# A minibinder for a Butyricimonas S24 family peptidase

The target is an S24 family peptidase from Butyricimonas.

Target sequence: MTFPQFNESWLLTGEGKMLKDDPEIPHMEALSIGIPHIEFIEAYCGPGQGFDVAVMRKECPMYNIPGMEGADFTIKAKGRSMINREYPDRSVKEGDYIGCVKCRSGVIRFGEVYALATSEGIMVKIVQESDREGYVLLESFNKEEGFKPFHYPIVDIHDMALVVAVASINRWA

Starting binder sequence: PSEKERKREREAAREILKLIIEMAQDPNISKKELRRKMKRIAKYSKYINPSIKERLLEIGRYILPFRIMLKLVKIFNQ

Co-folded model of the target and the binder:
């Protein structure tokens, strides 16, 4: 498995692109080739620890989804925990595309929705402050089906990505 | 800046990038090995300008797990 190649000239000067281009796809660079998509969130595309976008670009399909501009990757929603009946515009249902941006710092925006890479797989939760040192409180939107908040150790969170967009395809036929 | 200082800066940037890639490629990195690599990054970081630090952080955000990225940010902000 190979990691992406980085342009040293960009690193040193800021000119050009961070990544070396794939030489087999020159005309596709005039069109956006999309961002990686993780279908199986229980076995995320990293080598088991975090959101490795370089590995995702090699192992995952690349989708160009309008409205996902600025996202680093998407994940396929599983389960019902983030269904939000009170505010449907802030809801995630089974099969949705969840647009994510890797966190650049250790600063958590409490109250926001994150994708969390853990040893148990990827979870999508509201991250709240915990009254326990070294913990966060993880909440689901879906209170109606009994998805209760729980305290979670920060040391068991291998990586975080902010959820910035959700795209649904609701098939009528 | 002298030619010697520019060469040292390029070499430091290359070494930090190499260390970032090594950490990204080792999902089972031990605490001891991670600490050793972070100490080396801290040593080299004093020879690179802030613009190069920002671009190294951008690379780190792209390939590093959150826990490792947090440590890198702390080193560059010291």
């Amino acid at each position: 498995m190979t990691f992406p190649q980085f342009n040293e000239s960009w690193l040193l000067t800021g000119e050009g692109k961070m990544l070396k281009d794939d030489p087999e796809i020159p005309h596709m660079e005039a069109l956006s080739i999309g961002i990686p998509h993780i279908e199986f969130i229980e076995a995320y595309c990293g080598p088991g620890q975090g959101f490795d976008v370089a590995v995702m670009r090699k192992e995952c399909p690349m989708y160009n989804i309008p409205g996902m501009e600025g996202a680093d990757f998407t994940i396929k929603a599983k389960g019902r925990s983030m269904i939000n009946r009170e505010y449907p515009d802030r809801s995630v249902k089974e099969g949705d595309y969840i647009g994510c941006v890797k966190c650049r710092s250790g600063v958590i925006r409490f109250g926001e929705v994150y994708a969390l890479a853990t040893s148990e797989g990827i979870m999508v939760k509201i991250v709240q402050e915990s009254d326990r040192e070294g913990y966060v409180l993880l909440e689901s939107f879906n209170k109606e089906e009994g998805f209760k908040p729980f305290h979670y150790p920060i040391v068991d969170i291998h990586d975080m990505a902010l959820v910035v967009a959700v795209a649904s395809i609701n098939r009528w036929a | 800046p002298s030619e010697k200082e520019r060469k040292r800066e390029r070499e430091a940037a290359r070494e930090i990038l190499k260390l970032i890639i090594e950490m990204a490629q080792d999902p089972n990195i031990s605490k001891k090995e991670l600490r050793r690599k972070m100490k080396r990054i801290a040593k080299y970081s004093k020879y690179i300008n802030p613009s190069i630090k920002e671009r190294l952080l951008e690379i780190g955000r792209y390939i590093l797990p959150f826990r490792i990225m947090l440590k890198l940010v702390k080193i560059f902000n010291q």

Every structure here is computed and every binding outcome is inferred from those models, so nothing is measured.

## Binder helix 3 and its surroundings

Is predicted binding lower or higher after the binder mutations R55->Y, L56->F and F66->L?

Much lower, so the starting design remains the incumbent, the best so far. In it, binder R55 hydrogen-bonds to the backbone of target W10, L11 and L12, binder L56 rests against target L11, and binder F66 lies along target H158 to M160. The variant cannot be placed reliably, and no single mutation can be blamed.

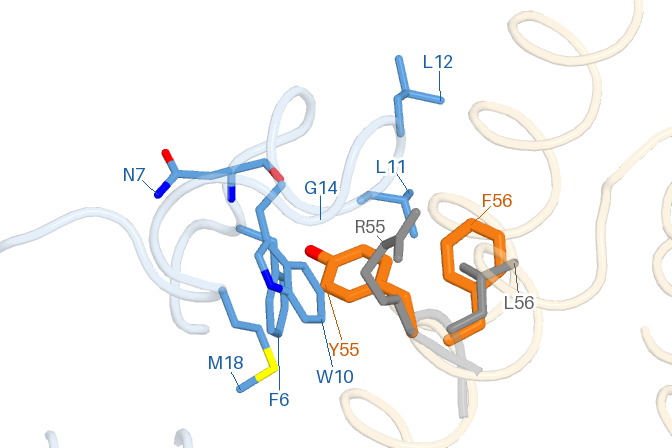
R55->Y and L56->F are overlaid on the incumbent's pose near target W10, L11 and L12, with old side chains gray, new ones orange and target residues blue. Dashes in these pictures mark polar contacts in a single prediction; a bond that most other predictions lack is treated as absent in the text.

Is complex formation favoured or disfavoured by R55->L?

Strongly disfavoured in the prediction. Leucine is hydrophobic like arginine's stem, but its side chain cannot donate hydrogen bonds to the backbone of target W10 to L12. Losing those bonds probably explains why no dependable binding mode emerges.

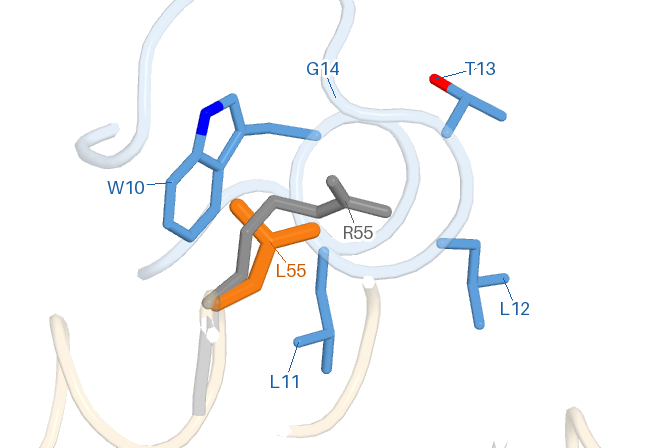
R55->L is overlaid on the incumbent's pose beside target W10 to G14.

How does R61->E alter the way the binder recognises the target?

Predicted recognition is essentially unchanged, and the mutation is not kept. Binder R61 contacts target K102, C103 and R104, close to the positive charge of R104. Glutamate removes that like-charge pairing, meets target R104 and S105, and hydrogen-bonds to the S105 backbone. Giving up the other contacts may offset these gains.

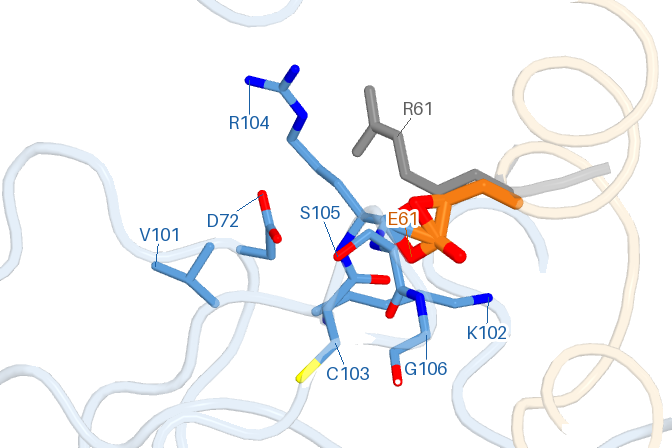
R61->E is shown with target K102, C103, R104 and S105.

What consequence do E54->K, I63->Q and P65->N have for binding?

Predicted binding becomes weaker, and the incumbent stays. Binder E54 has no steady partner, I63 leans on target F6, and P65, in a binder loop, grazes target H158. The variant's placement is uncertain, leaving the effects of charge reversal, added polarity and a freer loop unresolved.

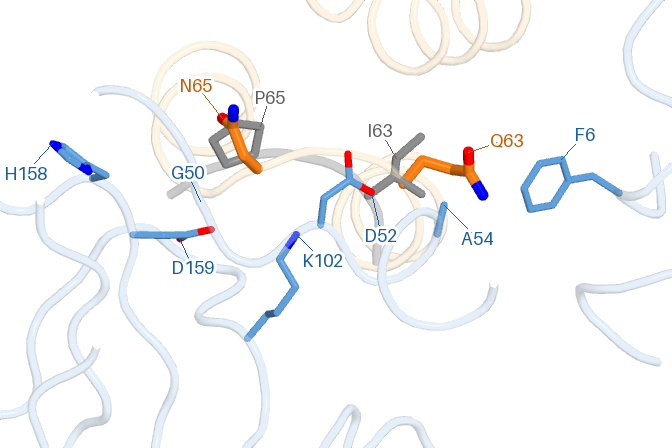
I63->Q and P65->N are shown with target F6, H158 and D159.

Does G60->E give the binder better affinity than the incumbent has?

No, predicted affinity is poorer. Binder G60 makes no steady target contact and the variant has no reliable placement, so contacts do not explain the loss. A larger, charged side chain might disturb the packing of helix 3 within the binder.

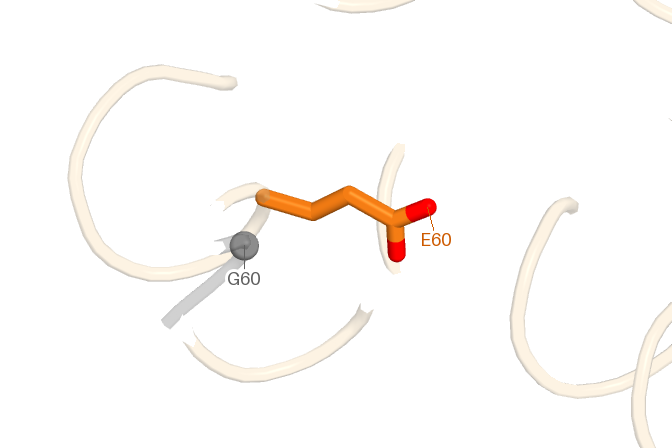
G60->E is shown with no target residue close enough to draw.

Does the I63->V variant bind more tightly or more loosely than the incumbent?

Neither; it is predicted to bind about as well and is not kept. Binder I63 contacts target F6, while valine contacts both F3 and F6. A smaller branched hydrophobic side chain apparently serves these aromatic rings equally well.

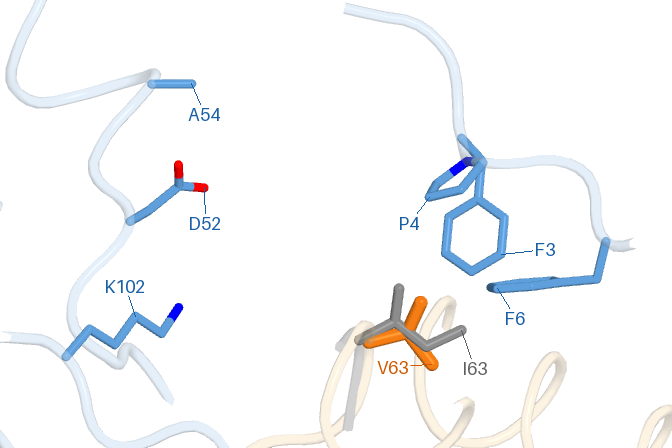
I63->V is shown beside target F3, P4 and F6.

## Binder helices 4, 1 and 3

Is predicted binding lower or higher after K4->R, R67->L and L70->Y?

Higher, and all three mutations enter the incumbent. Binder position 4 has no steady target contact either way. In helix 4, R67 and L70 only skim the target, whereas L67 settles against target I154 and V155, and Y70 against I154. Binder M69 gains contact with target S105, while binder F66 loses its backbone hydrogen bond to target H158. Covering the hydrophobic pair is a plausible source of the gain, though no mutation is isolated here.

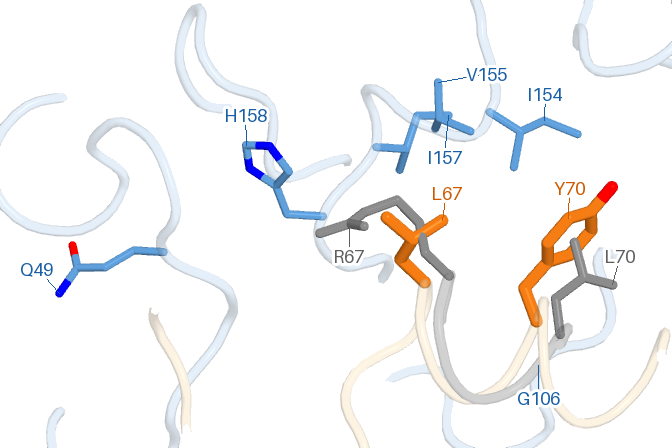
R67->L and L70->Y are shown with target I154, V155 and H158.

Is complex formation favoured or disfavoured by R10->E, R55->Y and V73->Y?

Strongly disfavoured in the model, which finds no convincing arrangement. In the incumbent, binder R10 rests on target L12, and binder V73 brushes target S105 and V107. Removing the hydrogen bonds from binder R55 to the target backbone could suffice, given the earlier leucine result, but the other mutations may contribute.

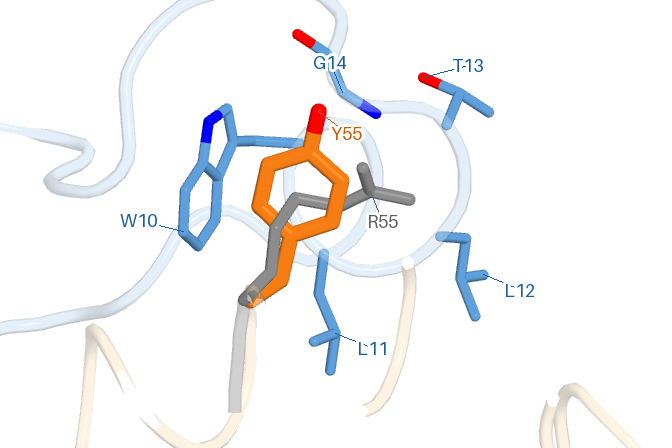
R55->Y is overlaid on the incumbent's pose near target W10 to G14.

How do I21->M, R61->M and P65->T alter recognition of the target?

Predicted recognition worsens sharply. Beforehand, binder I21 meets target F3 and F6, binder R61 meets target R104 and S105, and binder P65 lightly touches target H158 and D159. The new contacts cannot be read with confidence. This variant, like an earlier losing one, replaces P65, which raises a suspicion without settling it.

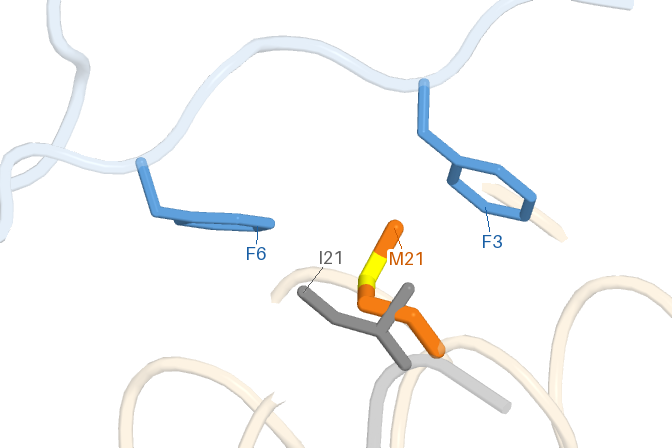
I21->M is shown beside target F3 and F6.

What consequence does R55->L have for binding in the current incumbent?

Predicted binding becomes far weaker, again without a trustworthy pose. The added contacts on helix 4 apparently cannot make up for the arginine's hydrogen bonds to target W10, L11 and L12.

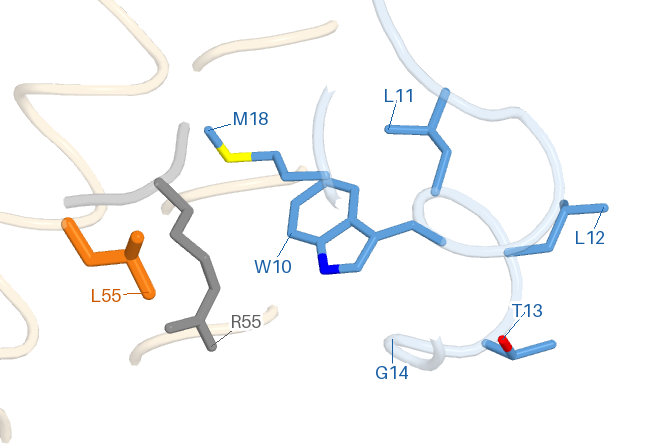
R55->L is shown with target W10, L11, L12 and M18.

Does I21->V give better affinity than the incumbent has?

No, predicted affinity is about equal, so isoleucine stays. Both side chains reach target F3 and F6 from binder helix 1, suggesting that isoleucine's extra carbon adds little here.

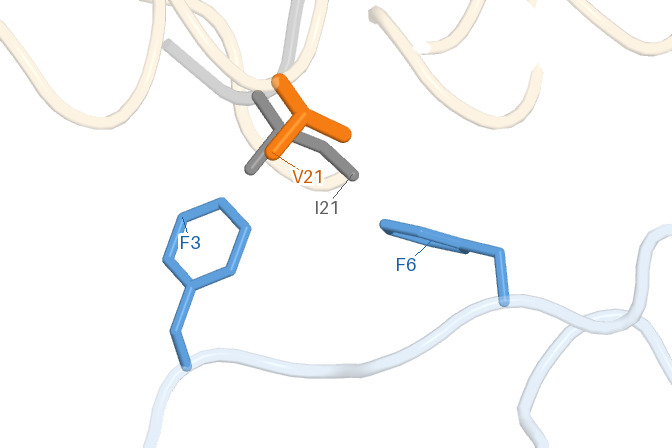
I21->V is shown beside target F3 and F6.

Does the I63->Q variant bind more tightly or more loosely than the incumbent?

Neither; modelled binding is about the same, and the incumbent stands. Binder I63 sits against target F3 and F6, whereas glutamine only grazes them and P4. Contacts from binder R61 to target S105 and binder M69 to target G106 also lapse. This tolerance suggests that the earlier loss involving I63->Q owes more to E54->K or P65->N, although the background differs.

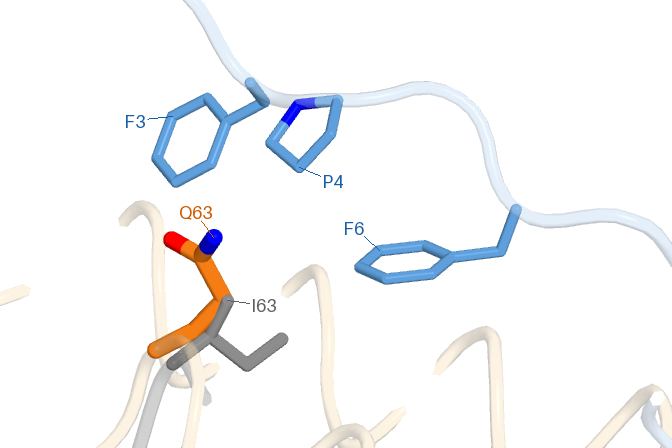
I63->Q is shown with target F3, P4 and F6.

## The binder loop at position 65 and its flanking helices

Is predicted binding lower or higher after P65->V?

Much lower. Binder P65 has only glancing contact with target H158 and D159, yet the variant cannot be positioned reliably, so direct contacts hardly explain the result. Proline restricts the backbone and may hold the loop in a shape that presents helices 3 and 4 together. That would fit the losses in the variants carrying asparagine or threonine here.

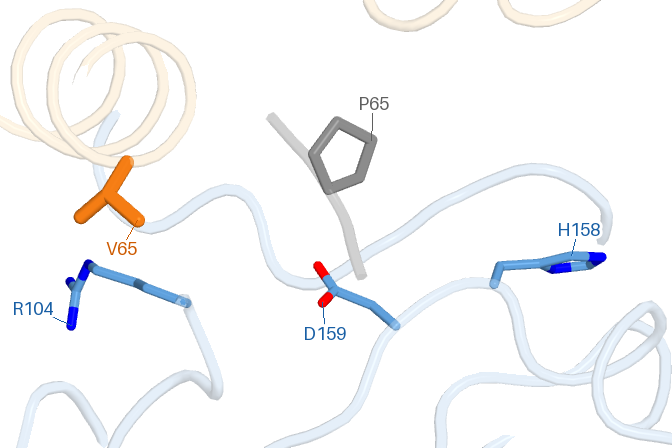
P65->V is overlaid on the incumbent's pose near target R104, H158 and D159.

Is complex formation favoured or disfavoured by R55->V?

Strongly disfavoured, according to the prediction, with no settled binding mode. Valine lacks the reach and the donor groups that arginine offers the backbone of target W10 to L12. With leucine and tyrosine variants also faring badly, hydrophobic bulk seems a poor substitute.

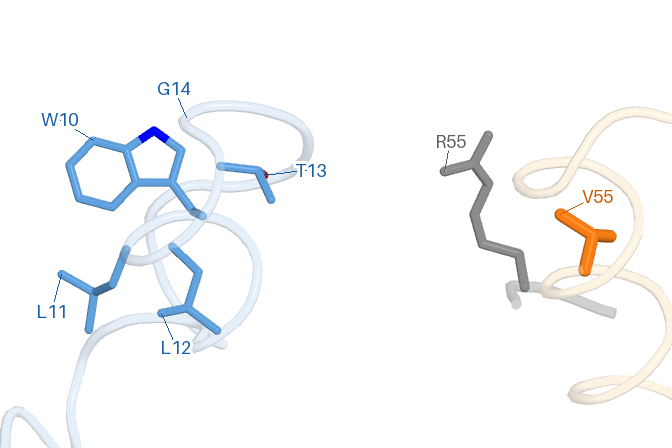
R55->V is shown beside target W10 to G14.

How does L67->D alter recognition of the target?

Predicted recognition worsens, so leucine stays. Aspartate leaves target I154 and V155 for H158, and binder positions 66 and 67 both gain backbone hydrogen bonds with that histidine. Binder I21 loses target F6, and binder M69 loses target S105. A carboxylate suits the hydrophobic pair poorly, and the extra hydrogen bonds apparently do not repay the lost packing.

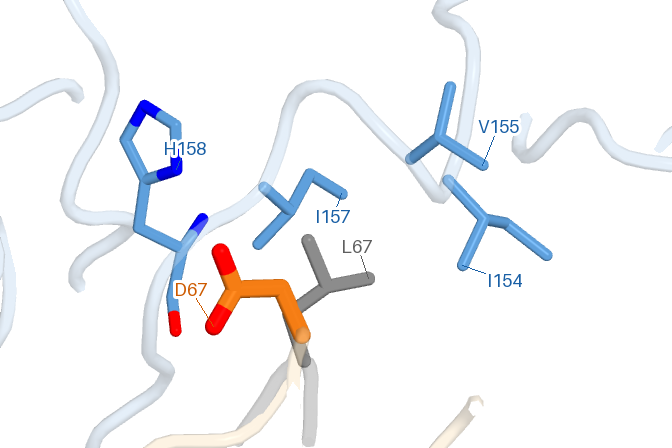
L67->D is shown with target I154, V155, I157 and H158.

What consequence does R61->E have for binding in the current incumbent?

Predicted binding becomes stronger, and the mutation is carried forward. Both side chains contact target R104 and S105, but glutamate complements the charge of R104. Binder F66 also gains target C103, while binder M69 loses target G106. The same mutation is neutral in the starting design, where it gives up contacts with target K102 and C103. Here the position keeps its partners, which may let the charge benefit show.

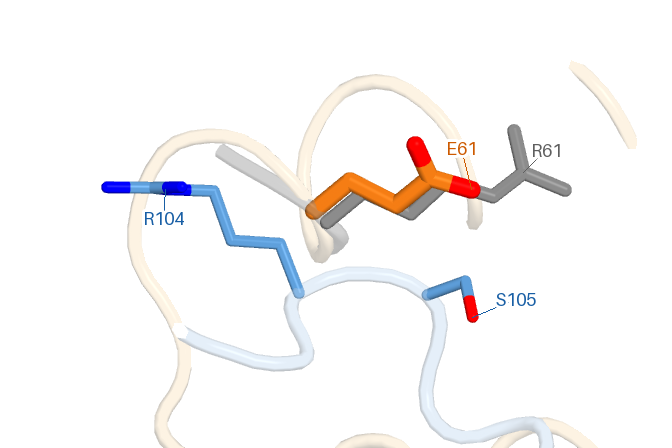
R61->E is shown beside target R104 and S105.

## Binder helices 2 and 3

Does L34->R give better affinity than the incumbent has?

Yes, far better predicted affinity, and this variant becomes the incumbent. Binder L34, in helix 2, has no steady target contact, and arginine merely brushes target V155. The larger changes lie elsewhere: binder P65 closes onto target H158, the binder F66 backbone hydrogen-bonds to target D159, and binder L67 forms a backbone hydrogen bond with target H158. F66 gives up target C103. The effect is probably indirect, perhaps a repositioning of the loop and helix 4 against the target strand.

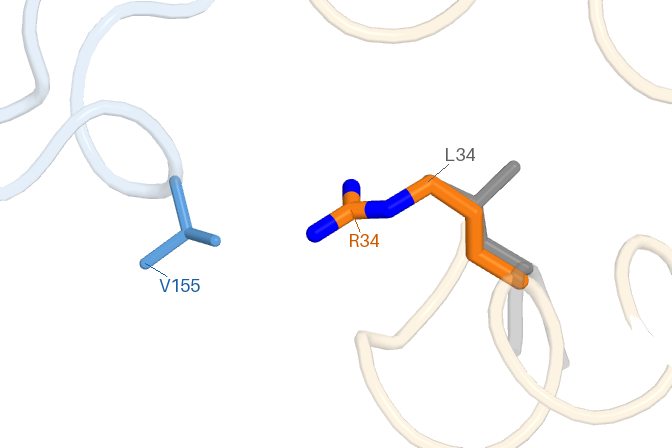
L34->R is shown with target V155.

Does the Y62->D variant bind more tightly or more loosely than the incumbent?

Far more loosely in the prediction, so it is discarded. Binder Y62, in helix 3, nestles among target P4, F6, M18 and L19. Aspartate only skims target M18 and R104, and a new contact between binder E58 and target M18 does not compensate. A short, charged side chain presumably cannot cover this hydrophobic patch as the ring does.

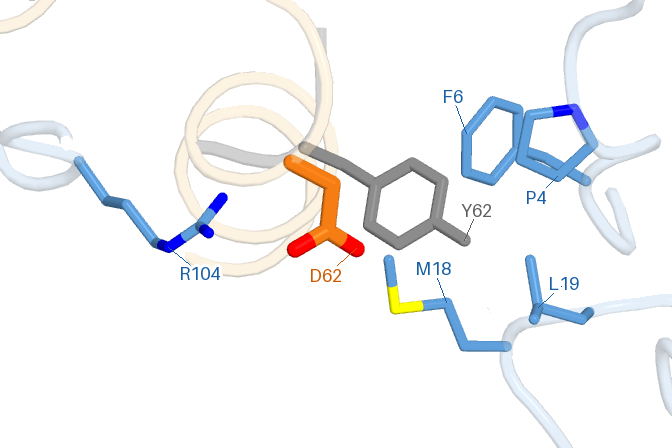
Y62->D is shown with target P4, F6, M18, L19 and R104.

## The whole interface

The best design carries K4->R, L34->R, R61->E, R67->L and L70->Y, and is predicted to bind far better than the start.

Final binder sequence: PSERERKREREAAREILKLIIEMAQDPNISKKERRRKMKRIAKYSKYINPSIKERLLEIGEYILPFLIMYKLVKIFNQ

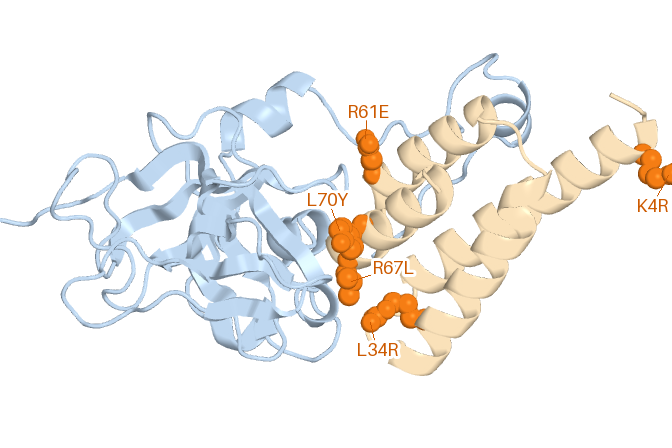
The final complex is shown with the target pale blue, the binder pale orange and the side chains that differ from the start as orange spheres.

Against the target's N-terminal region, the predictions favor arginine at binder position 55, bonding to the backbone of target W10 to L12, and a large ring such as tyrosine at 62, covering target P4, F6, M18 and L19. The binder positions facing target F3 and F6 are more forgiving: 21 accepts valine, and 63 accepts valine or glutamine.

Along target I154 to M160, they favor proline at binder position 65 and a hydrophobic side chain at 67, with the backbone at 66 and 67 bonding to the target strand. Binder Y70 adds contact with target I154, though its separate worth is untested. Arginine is favored at binder position 34, apparently indirectly, as is glutamate at 61, opposite target R104, in the background carrying L67 and Y70.

The predictions argue against replacing binder R55 or P65, placing aspartate at 62 or 67, or putting glutamate at 60. They also caution against trading hydrophobic packing for extra hydrogen bonds, or assuming that a residue with little target contact is free to change.